Q: The target is a bacterial glyoxalase: MGQLHHGFNYIELPSTNNAAMKQFYGAAFGWTFEDWGPTYVAIHVAGVDGGFDQESDRKPSDQGSLVILYSDDLLASEASIRSAGAEVSMPAYDFPGGRRFHFKDPSGNELAVWSAKPVMEAEG
The starting nanobody, numbered sequentially, is: EVQLQASGGGLVQAGGSLRLSCAASRSISDFLFIGWYRQAPGKQRELVASIRRSGSTYYPDSVKGRFAISRDNAENTVYLQMNSLKPEDTAVYYCNTAYSVSRQFWGQGTQVTVSS

A: All structures and outcomes here are computed, and none has been measured.

Q: The first candidate is L32S/S54L. In the binder, Leu32 of CDR1 rests against target Trp36 and Tyr40, while Ser54 of CDR2 grazes target Glu55. What happens?

A: Computed binding goes down, and the model cannot place the binder reliably. Serine may be too small and polar for the aromatic pair, though either substitution could be responsible.

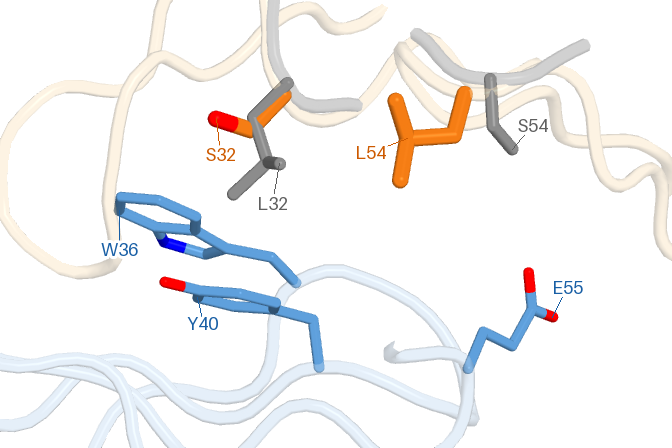
L32S/S54L laid onto the earlier pose near target Trp36, Tyr40 and Glu55, with old side chains gray, new ones orange and target residues blue. Throughout, dashed lines are the polar contacts of just the one model drawn; the description keeps to bonds found in a majority of the models.

Q: What about L32M/F33L? Leu32's CDR1 neighbor, Phe33, lies against target Trp36 and Gly37.

A: The pair is expected to hurt. No dependable pose emerges although both residues stay hydrophobic, so shape may matter too.

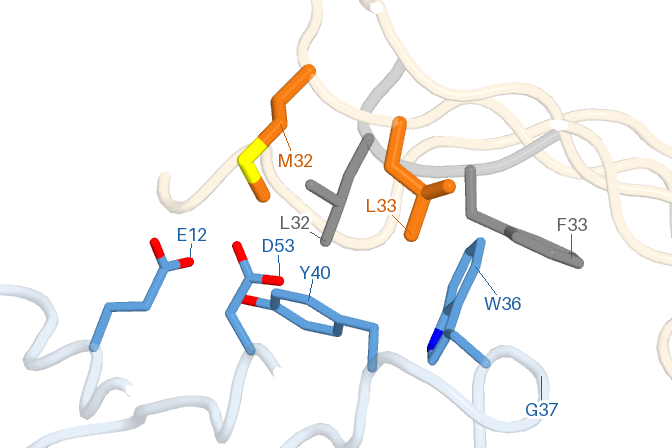
L32M/F33L with target Trp36, Gly37 and Tyr40.

Q: And L32D alone, at that contact with target Trp36 and Tyr40?

A: It is computed to be unfavorable, again with an uncertain pose. A carboxylate is probably a poor partner for aromatic rings on an already acidic surface. The starting design remains the reference.

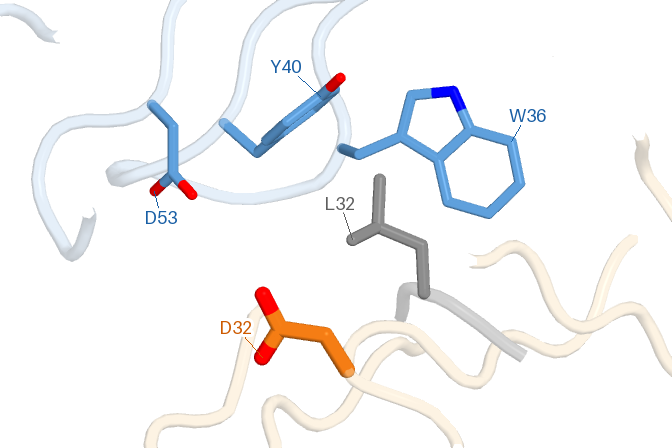
L32D with target Trp36, Tyr40 and Asp53.

Q: V101I enlarges a CDR3 residue that touches target Tyr10. How does it fare?

A: The modelled interface improves, and this becomes the reference. Ile101 sits against target Glu34, Ala42, Ile43, His44 and Asp49, while binder Ser100 hydrogen-bonds to Asp49. The extra carbon may favor this broader seating of the loop.

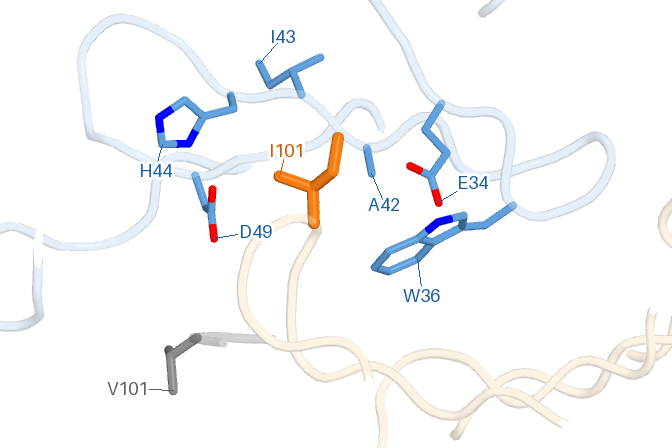
V101I with target Glu34, Ala42, Ile43, His44 and Asp49, the old binder laid onto the new pose.

Q: Next is S56R/S100R. Ser56 in CDR2 hydrogen-bonds to target Glu55, and Ser100 touches target Tyr10 and Asp49.

A: Computed binding goes up, so both are carried forward. The pose shifts: Arg100 forms salt bridges with target Glu12 and Asp53, Arg56 lies along Glu55, and Ile101 returns to Tyr10. Long, positive side chains plausibly suit these acids.

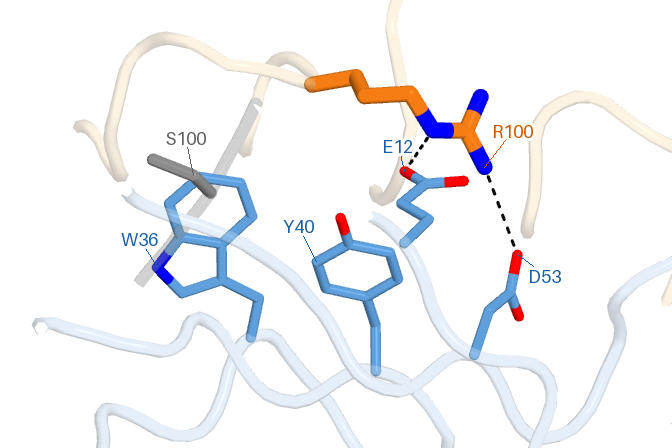
S100R with target Glu12 and Asp53, the old binder laid onto the new pose.

Q: What of R53D/I101V? Binder Arg53 in CDR2 has no lasting target contact, and Ile101 leans on target Tyr10.

A: This candidate is much more likely to bind, by the model, and becomes the reference. The binder's Asp53 finds no steady partner either, Val101 keeps Tyr10, and binder Gln104 settles against target Glu34. These contacts do not explain so large a gain, and neither substitution can be credited alone.

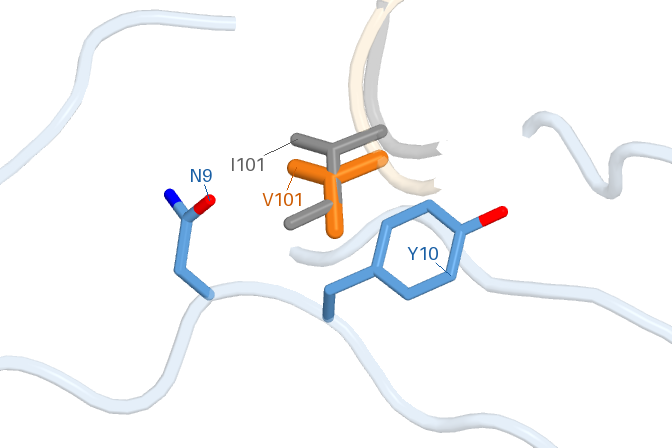
I101V with target Asn9 and Tyr10.

Q: Then comes F33V/S102G. Phe33 now covers target Gly37 and Pro38, and Ser102 in CDR3 only brushes target Trp36.

A: The modelled interface deteriorates. Val33 touches Trp36 instead, and Gly102 stays peripheral. Lost coverage or a floppier CDR3 could be the cause.

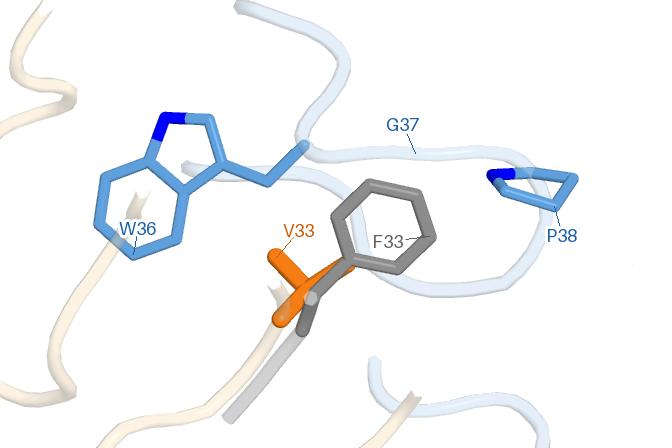
F33V with target Trp36, Gly37 and Pro38.

Q: Suppose the same Phe33 substitution comes as F33V/R56L, where Arg56 currently has a salt bridge to target Glu55?

A: Computed binding falls here too. Val33 again trades Gly37 and Pro38 for Trp36. Leu56 touches Glu55 without pairing with its charge, and binder Asp53 comes close to that acid, possibly adding repulsion. Valine is a shared suspect, but is never tested alone.

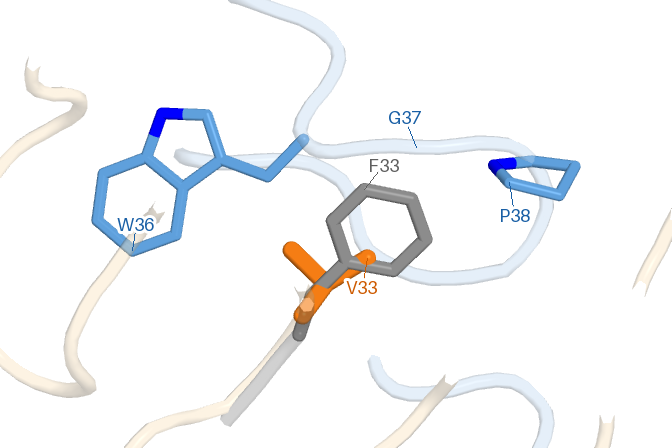
F33V beside target Trp36, Gly37 and Pro38.

Q: L32W/V101Y puts large rings where Leu32 meets target Trp36 and Tyr40, and Val101 meets target Tyr10. What follows?

A: It is computed to be strongly unfavorable. Both keep their partners and Trp32 also reaches target Asp53, but Arg100 loses its salt bridge to that residue. The bulk may crowd out a more valuable interaction.

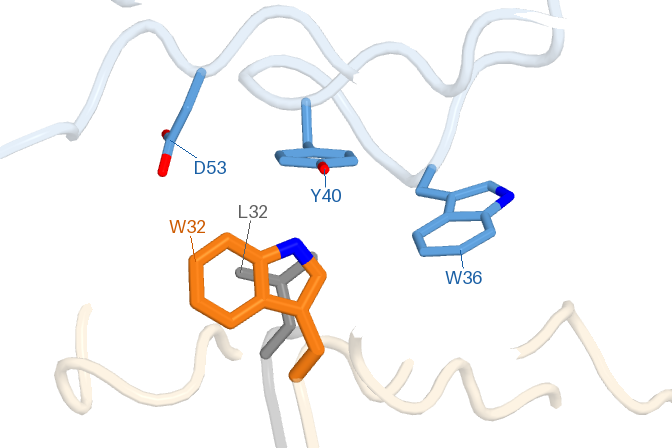
L32W with target Trp36, Tyr40 and Asp53.

Q: How about A98Q/Y99N in CDR3? Ala98 sits against target Trp36, which Tyr99 only skims.

A: The model finds it less likely to bind. Gln98 still meets Trp36 and Asn99 stays marginal, but Arg100 loses target Asp53 and Val101 loses target Tyr10. The substitutions may displace the loop.

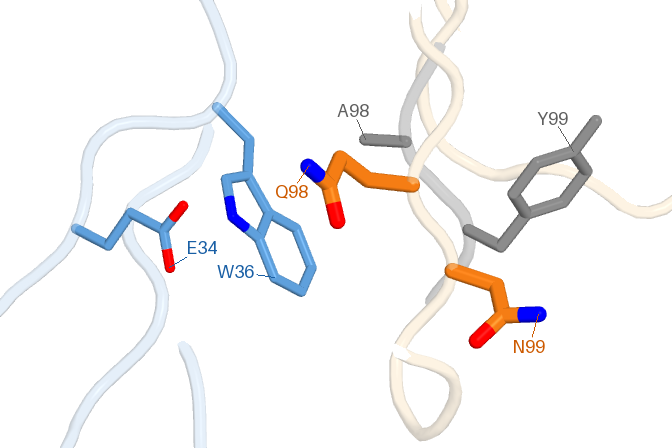
A98Q/Y99N with target Glu34 and Trp36.

Q: And R100K/R103F? Arg100 bridges target Glu12 and Asp53, while Arg103, also in CDR3, is at the fringe of target Trp36.

A: Computed binding drops sharply. Lys100 pairs only with Glu12, Phe103 adds little contact, and binder Gln104 loses its hydrogen bond to the backbone of target Asp35. Lysine's compact charged tip probably cannot span the acids as arginine's broad one does.

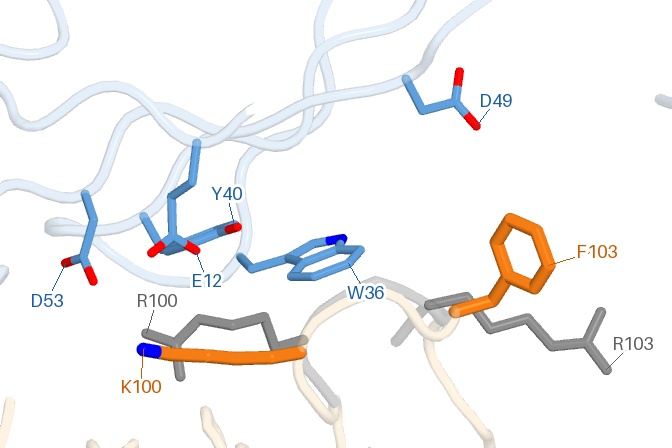
R100K/R103F with target Glu12, Trp36 and Asp53.

Q: What does R100S alone do at that site between target Glu12 and Asp53?

A: It is expected to hurt badly. Ser100 makes no steady contact with the target. This isolates the arginine's contribution, most likely its salt bridges.

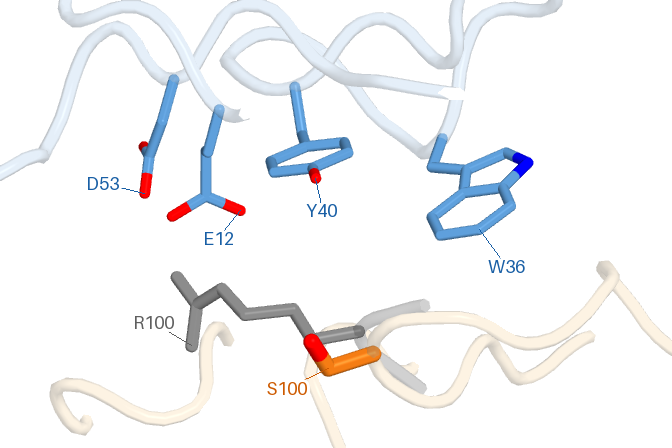
R100S with target Glu12 and Asp53.

Q: Consider R52E/A98I. Arg52 in CDR2 hydrogen-bonds to target Thr39, pairs with target Asp53 and touches Glu55. Ala98 adjoins target Trp36.

A: The modelled interface deteriorates severely, leaving no trustworthy pose. Glutamate among acids is a likely culprit, though isoleucine could also crowd Trp36.

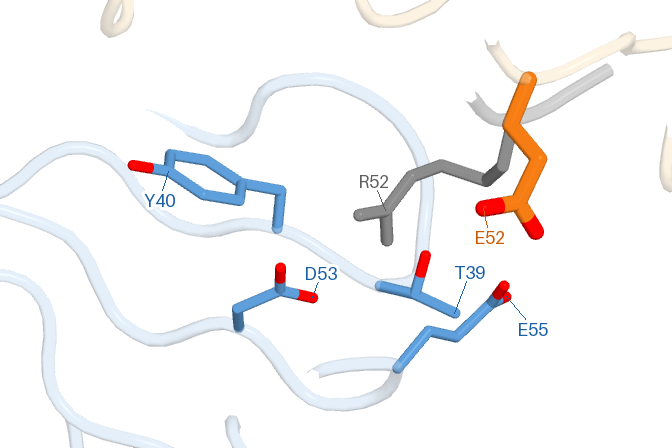
R52E laid onto the earlier pose near target Thr39, Asp53 and Glu55.

Q: What about F33N/S54T, with Phe33 over target Gly37 and Pro38, and Ser54 in slight contact with target Glu55?

A: This pair is expected to help, and is the new reference. Asn33 meets target Trp36, and Thr54 hydrogen-bonds to Glu55. Binder Tyr58 gains contact with target Pro38 and Thr39, plus a hydrogen bond to Glu55. That network may matter more than the Thr54 bond, which Ser54 also makes in several poorer candidates.

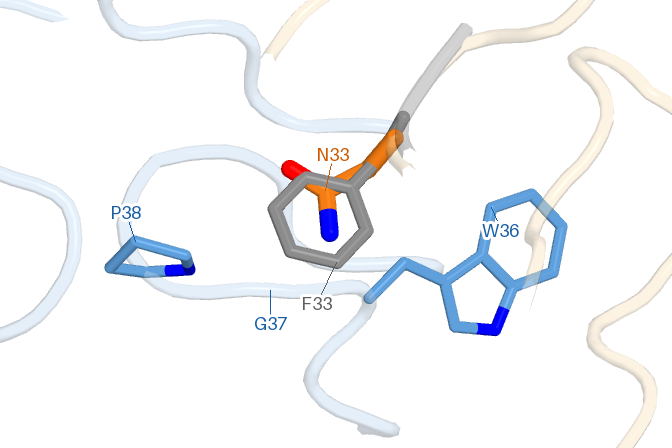
F33N with target Trp36, Gly37 and Pro38.

Q: Next, R56S/R103N. Arg56 lies along target Glu55, and Arg103 grazes target Trp36.

A: Computed binding is essentially unchanged, so the reference stays. Ser56 hydrogen-bonds to Glu55, perhaps offsetting Tyr58's lost contacts with Thr39 and Glu55. Asn103 remains at the edge.

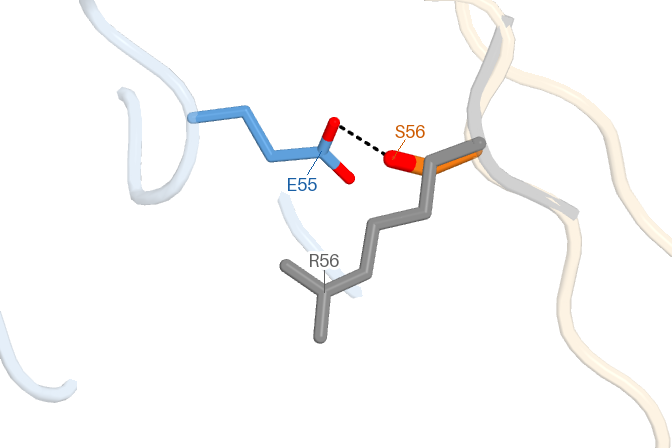
R56S with target Glu55.

Q: And N33I, where Asn33 touches target Trp36?

A: The substitution is computed to be unfavorable. Ile33 adds contact with target Gly37, but Tyr58 lets go of Thr39 and Glu55. Asparagine may be better at letting CDR2 settle.

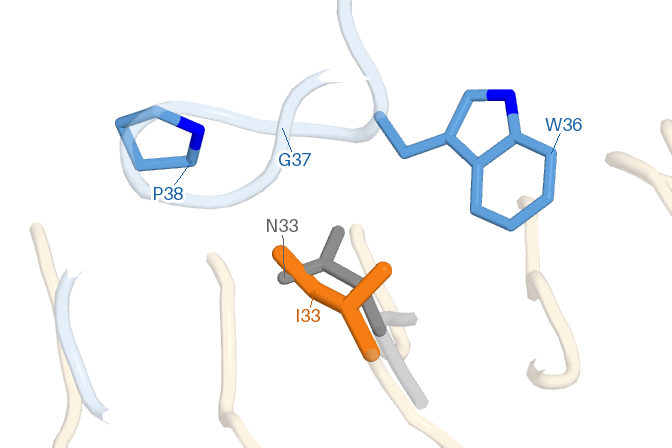
N33I with target Trp36, Gly37 and Pro38.

Q: What of D30S/R103N? Asp30 in CDR1 has no stable target partner, and Arg103 hardly reaches target Trp36.

A: The model sees about the same likelihood of binding, and neither is kept. Ser30 remains unengaged and Asn103 only skims target Glu34 and Trp36, which fits peripheral roles.

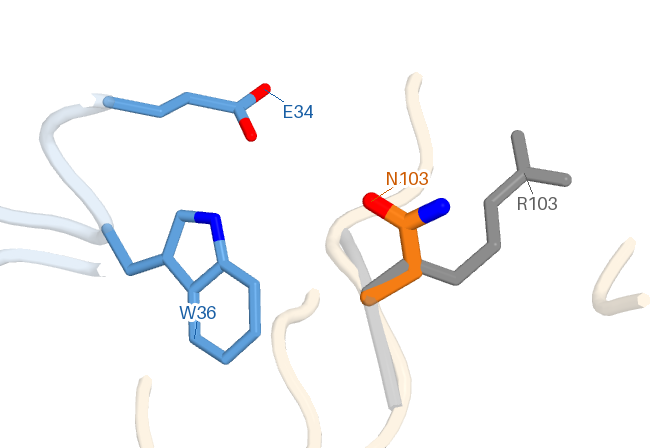
R103N with target Glu34 and Trp36.

Q: How does N33W/Q104H fare? Both old residues touch target Trp36, and Gln104 in CDR3 also hydrogen-bonds to target Glu34 and the Asp35 backbone.

A: Computed binding goes down steeply. His104 hydrogen-bonds to Trp36 but gives up Glu34 and Asp35. Trp33 meets Trp36 and Gly37, while Tyr58 again loses Thr39 and Glu55. Either disruption could contribute.

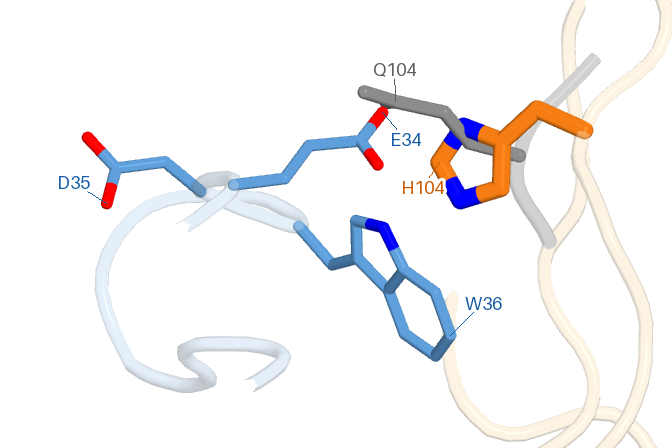
Q104H with target Glu34, Asp35 and Trp36.

Q: And R100K/R103W, replacing the bridge across target Glu12 and Asp53 and the light touch on target Trp36?

A: It is expected to hurt. Trp103 reaches target His44, but Lys100 again holds only Glu12. The new contact apparently does not make up for losing Asp53.

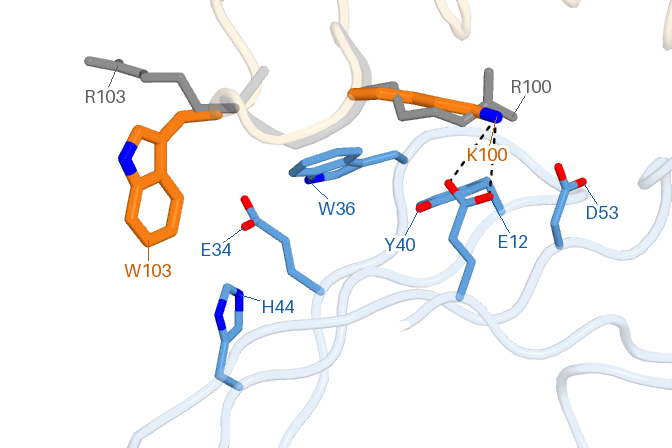
R100K/R103W with target Glu12, His44 and Asp53.

Q: Which design is best overall?

A: The one carrying F33N/R53D/S54T/S56R/S100R, with valine restored at 101. It has a confidently modelled interface and is predicted to bind far better than the start.

Its sequence is: EVQLQASGGGLVQAGGSLRLSCAASRSISDFLNIGWYRQAPGKQRELVASIRDTGRTYYPDSVKGRFAISRDNAENTVYLQMNSLKPEDTAVYYCNTAYRVSRQFWGQGTQVTVSS

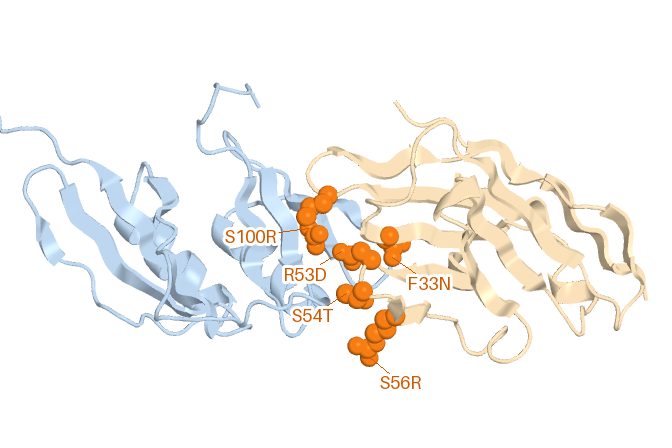
The final complex, target pale blue and binder pale orange, with side chains that differ from the start as orange spheres.

Q: What does this target want from a binder?

A: The predictions favor arginines facing its acids: binder Arg100 across target Glu12 and Asp53, and Arg52 at target Asp53 and Thr39. Around target Trp36 they favor modest side chains, namely Leu32, Asn33 and Ala98, with Gln104 bonding to target Glu34 and Asp35. Binder Val101 suits target Tyr10, while Thr54 and Tyr58 offer hydroxyls to target Glu55. Binder positions 30, 56 and 103 appear more tolerant.

The predictions argue against lysine or serine at binder position 100, acids at 32 or 52, and bulky rings at 32, 33 or 101. Much of that evidence comes from paired substitutions. The clearest single-residue evidence supports keeping Leu32, Asn33 and especially Arg100.